The target is Immunity protein 52 domain-containing protein.

Target sequence: MAVVFEQLGAIAKAIHSHAPTLSTWYLTGDTKEEAHLYPAFENWKPTTPALAVLRTEFSDAPHQPQIISLWDGGDDESTGATLTFLVASKERPKKIEADFNDEAIFSADQAIDVVRDITQLTSPAYVTVEPFGYVDKQVFDDKPGVGWMLYLPKVITQQQVPEARALIPVPAKGKQAGTIIVSVTDAPFSVDNPEHVAIANRIEIRLVDQDLLPAYVEI

Starting nanobody, numbered sequentially along its chain: EVQLVESGGGLVQPGGSLRLSCAASGRTSDAFAMGWFRQAPGKGRELVASILVTFGEKYYPDSVEGRFTISRDNAKRMVYLQMNSLRAEDTAVYYCAALLHRSYGRLHYYWGQGTQVTVSS

The two are predicted to dock like this:
């Protein structure tokens, strides 16, 4: 629990460095007052009260997924954010998801920088940046989609994926360990734009053709 | 915006099998998990199967482990519960469920209307 929560704190700090308004995170609750009781972090480290509350709330049933959800305390429908953590073991997350109601919270460059930071903190098998609803429009339902951006821990070249509009090395300098694949470079990705979806889907198909896109069961 | 419609319930003899289906629509594509709950008369709802949406990992309580199997067909937006070796204590209303965010970031299960399963001689 504490090790996983320290990792969430590091990710929240990375998000904050590119979105300064996301400075405080709370445990959730059934009412607004309950949902402000327990700040999750102090100086980006887990608070003792938050850990105690989570230990009390979690079932010790080995046949149930453990899911931790945090929110930013904002009750404006256009600006709220959540940070959700699916735990496969007590020391490693299965999935980390950050959801932002403000679709413009990051520019493309800011999103790229957040992805870079997260990859160095967590060494993930993939990272996606996508709007809500994109999962219904991707090509393969057993693999990550491309959406706006997809990070894979592989060196990927333009010859392998000519449909990509950008291929961003990770790390930015030194020996490349991974690649951020960008589908749309001239506007924010919109799930309602059929041209954006078509570009992302052509890249997804190419990645499968090149044997570069893992299935979820391989991760 | 969250719609979950169960079907496939009915009367079955002990030792028999039954397959429940759930048609899911709306925001359920954003769910973290899908599942099946059941509620016997005079008891609370209990989880009998869950599946993580992204990774397809499946979870079952001991009372149904080895007898029940949850599965998903993403293309059809369907969730299934295959129930084998049914026992009288499996008699309940069965609810399809989706785990999603609601107000204040809280993760919450949304349920359908339920389908009755009765196991009796």
């Amino acid at each position: 629990m504490a090790v996983v929560f320290e990792q969430l704190g590091a990710i929240a700090k990375a998000i904050h460095s590119h979105a300064p308004t996301l400075s405080t995170w709370y445990l959730t609750g059934d009412t607004k007052e309950e949902a402000h009781l327990y700040p999750a972090f102090e100086n980006w480290k887990p608070t003792t009260p938050a850990l105690a509350v989570l230990r009390t709330e979690f079932s010790d049933a080995p046949h149930q997924p453990q899911i931790i959800s945090l929110w930013d305390g904002g009750d404006d429908e256009s600006t709220g954010a959540t940070l959700t953590f699916l735990v496969a073991s007590k020391e490693r997350p299965k999935k980390i998801e950050a959801d932002f109601n403000d679709e413009a919270i990051f520019s493309a460059d800011q999103a790229i920088d957040v992805v870079r930071d997260i990859t160095q903190l967590t060494s993930p098998a993939y990272v996606t940046v996508e709007p809500f609803g994109y999962v219904d429009k991707q090509v393969f339902d057993d693999k990550p989609g491309v959406g706006w951006m997809l990070y894979l821990p592989k060196v990927i070249t333009q010859q392998q994926v000519p449909e990509a509009r950008a291929l961003i090395p990770v790390p930015a300098k030194g020996k490349q360990a991974g690649t951020i694949i960008v589908s749309v470079t001239d506007a924010p990705f919109s799930v309602d734009n059929p041209e954006h979806v078509a570009i992302a889907n052509r890249i997804e198909i190419r990645l499968v053709d090149q044997d570069l896109l893992p299935a979820y069961v391989e991760i | 915006e969250v719609q979950l419609v169960e079907s496939g319930g009915g009367l079955v003899q002990p030792g028999g099998s039954l397959r429940l289906s759930c048609a899911a629509s709306g925001r359920t594509s954003d769910a973290f998990a899908m599942g099946w709950f059941r509620q016997a008369p005079g008891k609370g709802r209990e989880l009998v199967a869950s599946i993580l949406v992204t990774f397809g990992e499946k979870y079952y309580p001991d009372s149904v482990e080895g007898r029940f199997t949850i599965s998903r067909d993403n293309a059809k937006r369907m969730v299934y519960l295959q129930m084998n070796s049914l026992r009288a204590e499996d008699t309940a209303v069965y609810y399809c469920a989706a785990l999603l965010h609601r107000s204040y970031g809280r993760l919450h299960y949304y349920w359908g209307q339920g389908t009755q399963v009765t196991v009796s001689s």

All structures and binding effects described here are computed, not measured.

If Y104S and L107N are made in the binder's CDR3, predicted binding falls sharply. In the starting design, Y104 rests against target D30, T31, K32, A35 and W71, and L107 against target I67 and S69. Smaller polar side chains probably cannot replace this packing, although the variant gives no reliable pose to inspect.

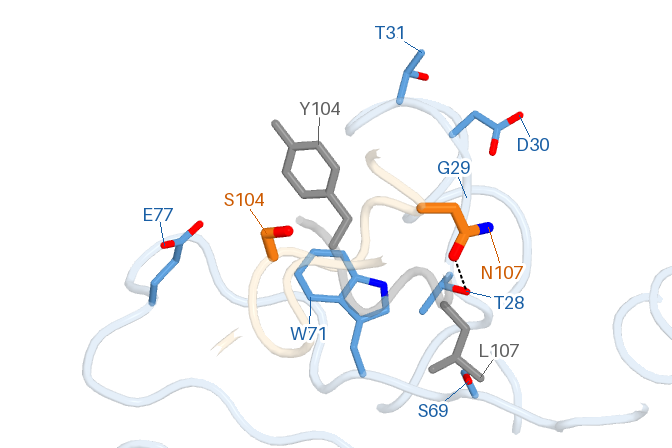
Y104S and L107N near target D30, S69 and W71, with old side chains gray, new ones orange and target residues blue. Throughout, dashed lines are the polar contacts of just the one model drawn; a bond that most other predictions lack is treated as absent in the text.

With Y104E and G105D, the binder is predicted to hold the target far less firmly, and its placement is uncertain. The mutations remove the aromatic ring and add a side chain where the binder's backbone hydrogen-bonds to target S69. Two new acids near target D30 may also be repelled.

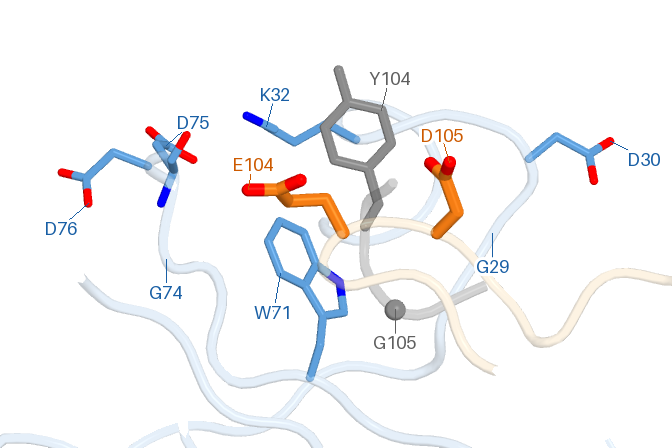
Y104E and G105D near target D30, K32, W71 and D75.

K58E and R106K together help predicted binding, and this variant becomes the running best. Binder position 58 makes no lasting contact in either form. K106, like the arginine, lies against target T28 and G29 and forms a salt bridge with target D30, so the contacts do not explain the gain.

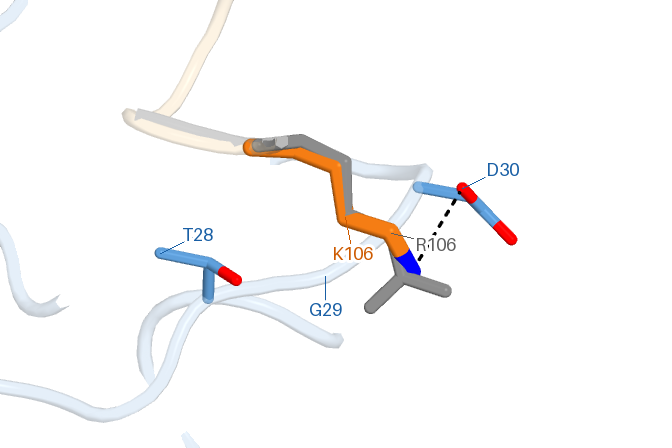
R106K beside target T28, G29 and D30.

If F55G is applied in CDR2, binding is expected to go up, and the mutation is carried forward. The phenylalanine lies against target L86, K95 and Y216, whereas glycine makes a backbone hydrogen bond to Y216. Binder F32 and L52 now reach target K95, although some other packing is lost. Removing the ring may let the loop settle more favorably.

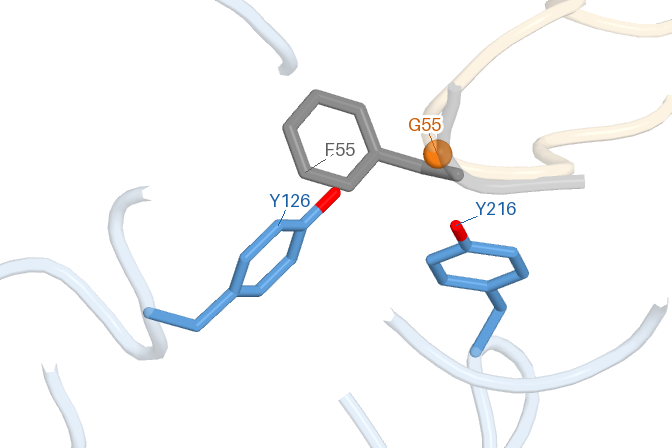
F55G near target Y126 and Y216, with the old binder laid onto the new pose.

The modelled grip of the T54Q and Y104T variant is far looser than that of the running best. Q54 keeps a backbone hydrogen bond to target K95 and gains a bond to target E130, but leaves target V135. T104 only grazes the surface that tyrosine covers, a plausible cause of the loss, though the two mutations are not separated.

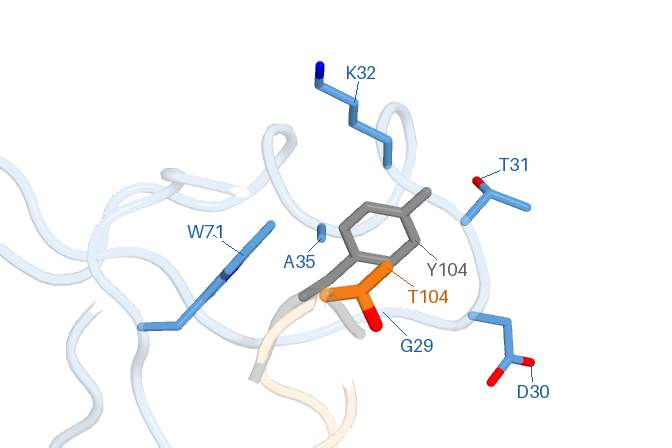
Y104T beside target G29, K32, A35 and W71.

What L99V and Y104H produce is much weaker predicted binding, with no dependable pose. Binder L99 only brushes target I67 in the running best, while Y104 is extensively engaged. Histidine, though aromatic, may be too small and polar to stand in for it.

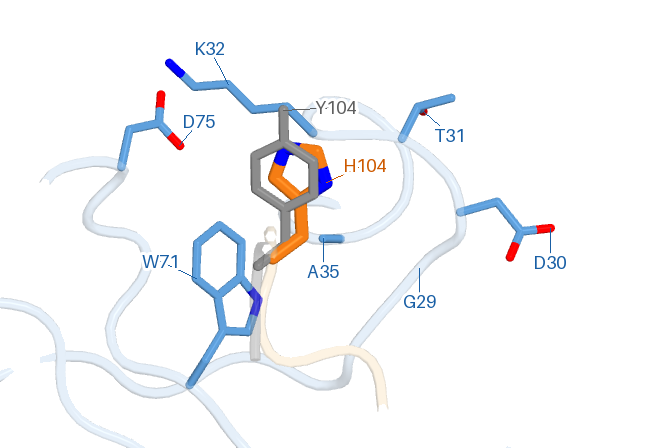
Y104H beside target D30, K32, A35 and W71.

If S103R is made in CDR3, predicted binding stays put, as does the running best. Serine scarcely reaches target G29, whereas arginine forms a salt bridge with target D75. An ion pair on a loop may only repay the cost of shedding water and ordering a long side chain.

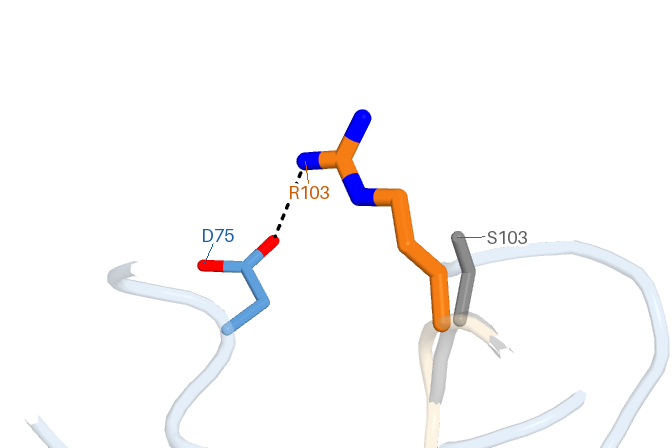
S103R beside target D75.

With G55D and L107M, the modelled binder holds the target much less firmly. D55 gains a salt bridge to target K94, but binder positions 54 and 55 lose their backbone hydrogen bonds to target K95 and Y216. Methionine also trades leucine's packing on target S69 for glancing contacts. Either disturbance could outweigh the new charge pair.

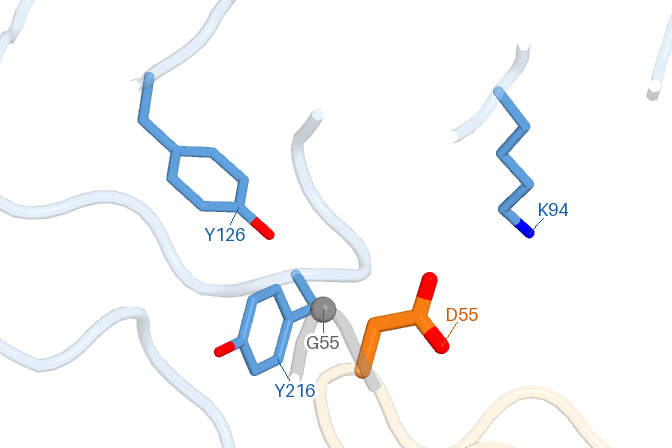
G55D near target K94, Y126 and Y216.

E57F with S103R helps computed binding, and both enter the running best. In CDR2, F57 exchanges a salt bridge with target K94 for packing against target L86, A88 and K94. R103 here hardly meets target G29. Since S103R alone makes little difference, the gain probably comes from the ring covering a largely nonpolar patch.

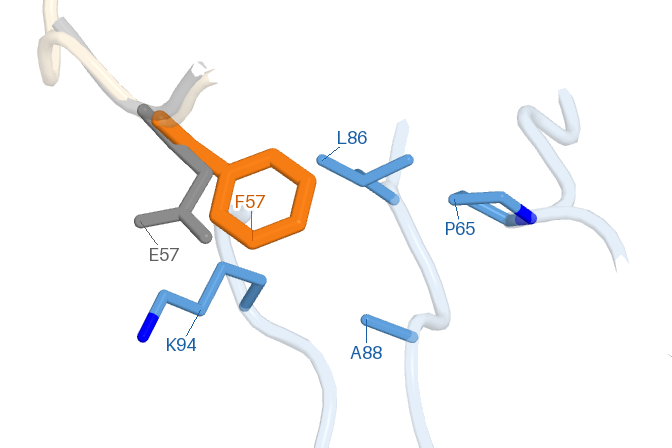
E57F among target P65, L86, A88 and K94.

If S29Q is applied in CDR1, binding is expected to stay flat, and the mutation is not kept. Serine's hydrogen bond to target D136 gives way to packing against target G133, apparently an even trade.

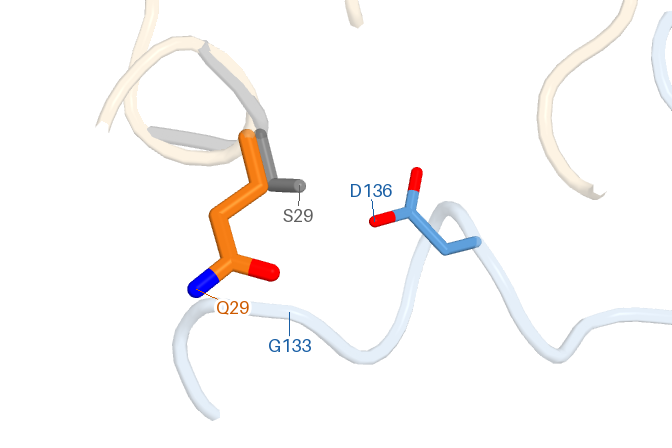
S29Q near target G133 and D136.

The predicted grip of the G56Y and Y104D variant is far looser than before. Y56 lies against target Y216 and V217, where glycine offers little, but binder G55 loses its bond to Y216. D104 retains only a faint touch on target W71. The added ring seems not to compensate for these losses.

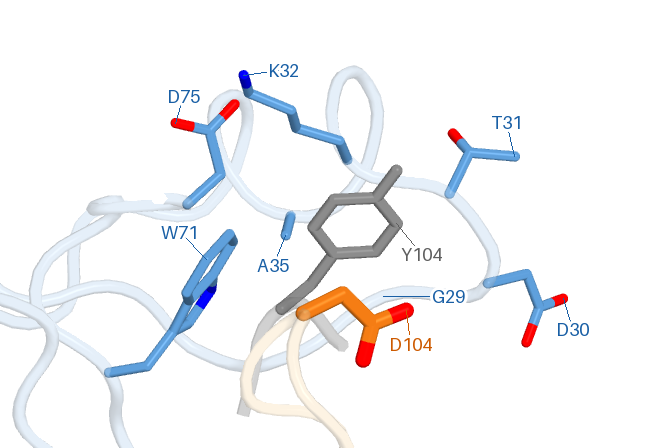
Y104D beside target D30, K32, W71 and D75.

S29R and G55A produce weaker predicted binding. R29 exchanges the bond to target D136 for contact with G133, much as the tolerated glutamine does. A55 touches target K95 but loses its backbone bond to Y216, and binder T54 switches backbone partners. This suggests that even a methyl group disturbs the loop, though the arginine may contribute.

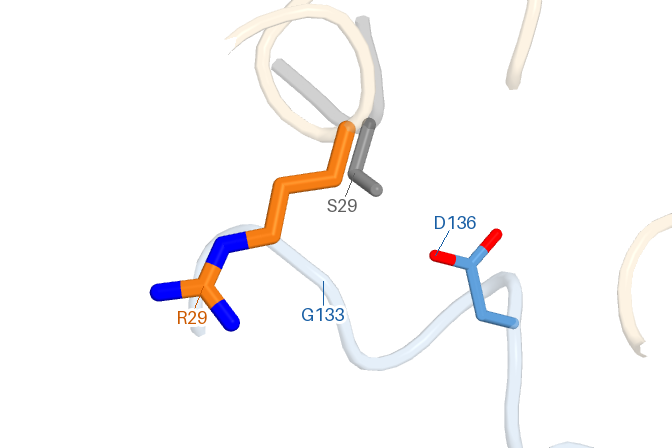
S29R near target G133 and D136.

If K106R restores the original arginine, computed binding stays about level, and lysine is retained. Both residues touch target G29 and pair with target D30, so either positive side chain appears to serve. This hints that K58E contributes to the earlier gain, although the surrounding sequence has since changed.

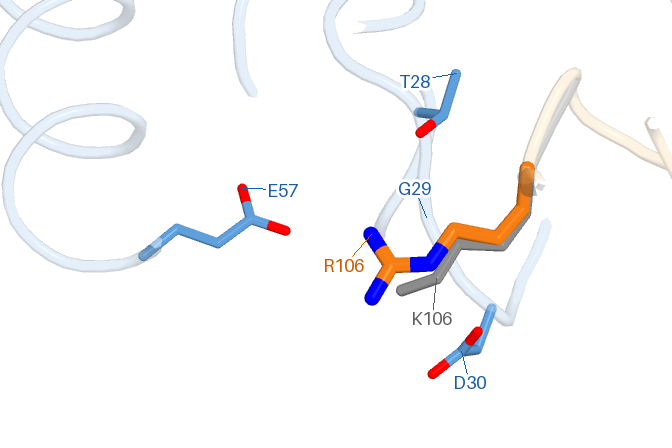
K106R near target T28, G29, D30 and E57.

With T54D and Y104N, the binder is predicted to hold on far less firmly. D54 keeps the backbone bond to target K95, but gives up contact with target V135 and brings a negative charge near target E130. N104 replaces broad packing with hydrogen bonds to the backbone of target G29 and D30. Repulsion and lost packing may both count.

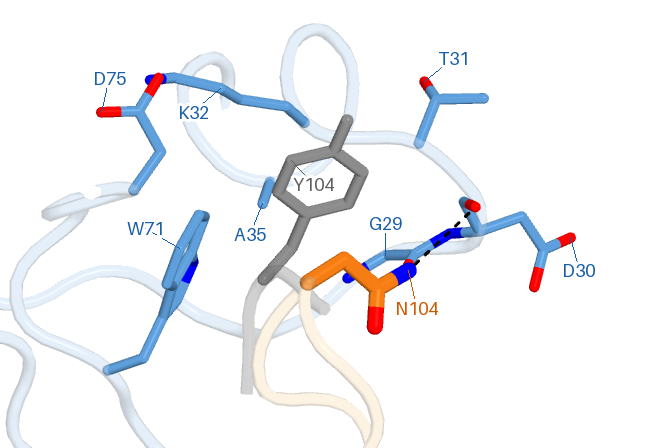
Y104N beside target G29, D30, K32 and W71.

L99Y and L107V together greatly hurt modelled binding. In the running best, these leucines rest on I67 and S69 of a target strand. Y99 finds no stable contact, and the shorter V107 only skims S69. Binder R103 gains a salt bridge to target D72, but that apparently cannot offset the poorer fit and lost CDR1 contacts.

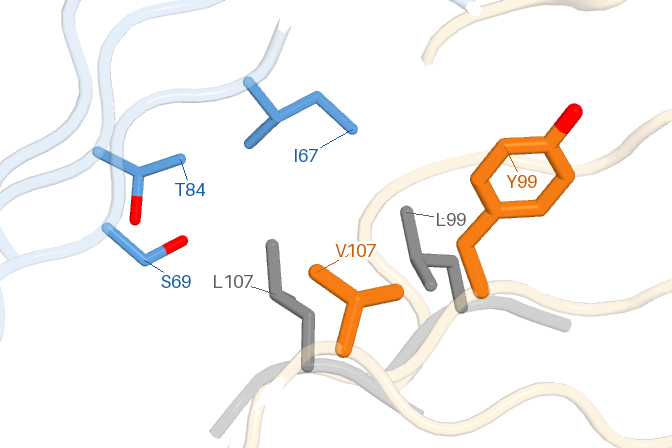
L99Y and L107V near target I67, S69 and T84.

If Y59F is applied in CDR2, predicted binding stays flat, and tyrosine remains. The ring still meets target P65 and also reaches Q64, suggesting that the hydroxyl contributes little.

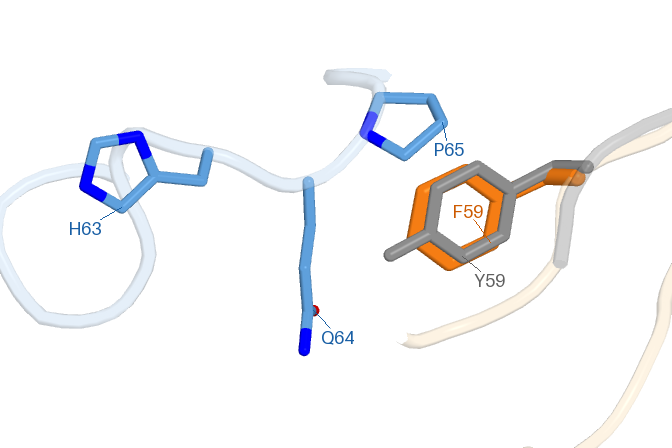
Y59F beside target H63, Q64 and P65.

The Y59R variant's computed grip is no tighter or looser, and it is not carried forward. Arginine lies against target P65 as tyrosine does, so its hydrocarbon stem may substitute for a ring.

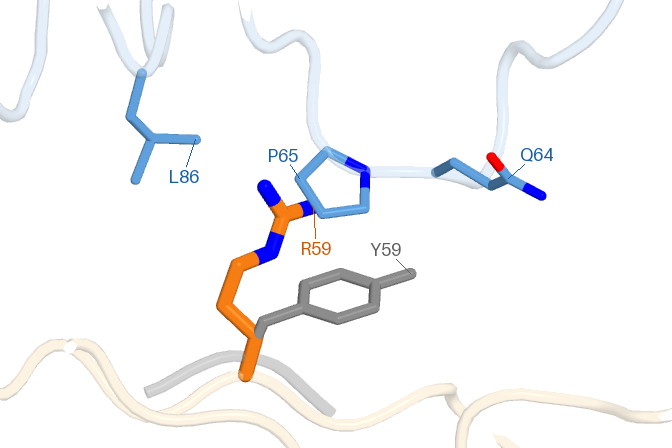
Y59R near target Q64, P65 and L86.

What the binder mutations D30R and F57I produce is essentially unaltered predicted binding, leaving the running best in place. Position 30 touches target F132 with either charge. Isoleucine keeps the contact with target L86 while losing A88 and K94, so covering L86 may be enough, unless the two mutations offset each other.

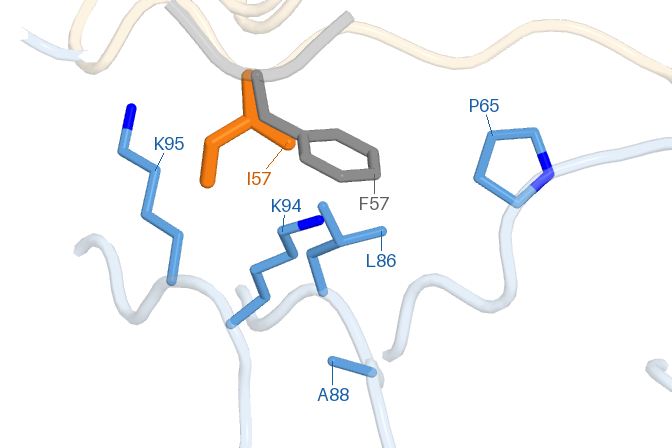
F57I among target L86, A88, K94 and K95.

The best design overall carries F55G, E57F, K58E, S103R and R106K. It is predicted to bind far better than the start, with a confidently modelled interface.

Final sequence: EVQLVESGGGLVQPGGSLRLSCAASGRTSDAFAMGWFRQAPGKGRELVASILVTGGFEYYPDSVEGRFTISRDNAKRMVYLQMNSLRAEDTAVYYCAALLHRRYGKLHYYWGQGTQVTVSS

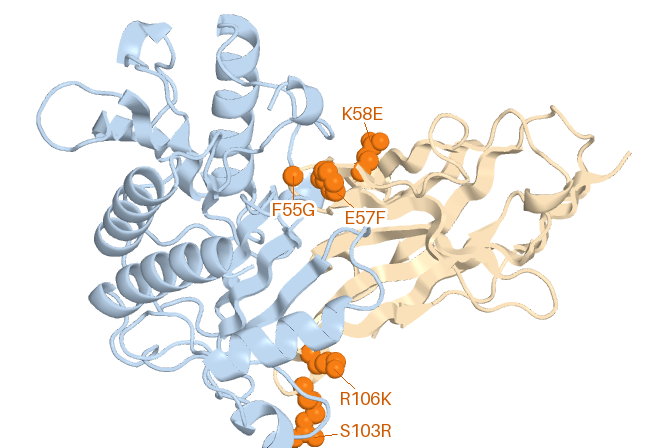
The final complex, with the target pale blue, the binder pale orange and side chains that differ from the start as orange spheres.

The predictions favor a CDR3 that places tyrosine at position 104, against target W71 and the stretch from D30 to A35. Every variant replacing it fares far worse, although each carries a second mutation. Around it, they favor keeping leucines at 99 and 107 against target I67 and S69, glycine at 105, and lysine or arginine at 106 opposite target D30. Binder F32, H101, N74 and R77 also form part of the modelled interface, but their preferences are untested.

In CDR2, the predictions favor glycine at 55, with T54 retained, so that the backbone can bond to target Y216 and K95, and a hydrophobic side chain at 57 over target L86. Binder positions 29, 59 and 103 tolerate the single mutations tried. The changes to avoid are shrinking the residue at 104, adding a side chain at 55, and bringing acids close to target D30 or E130. A new salt bridge is no assurance of better predicted binding, especially in a variant that gives up packing or backbone hydrogen bonds.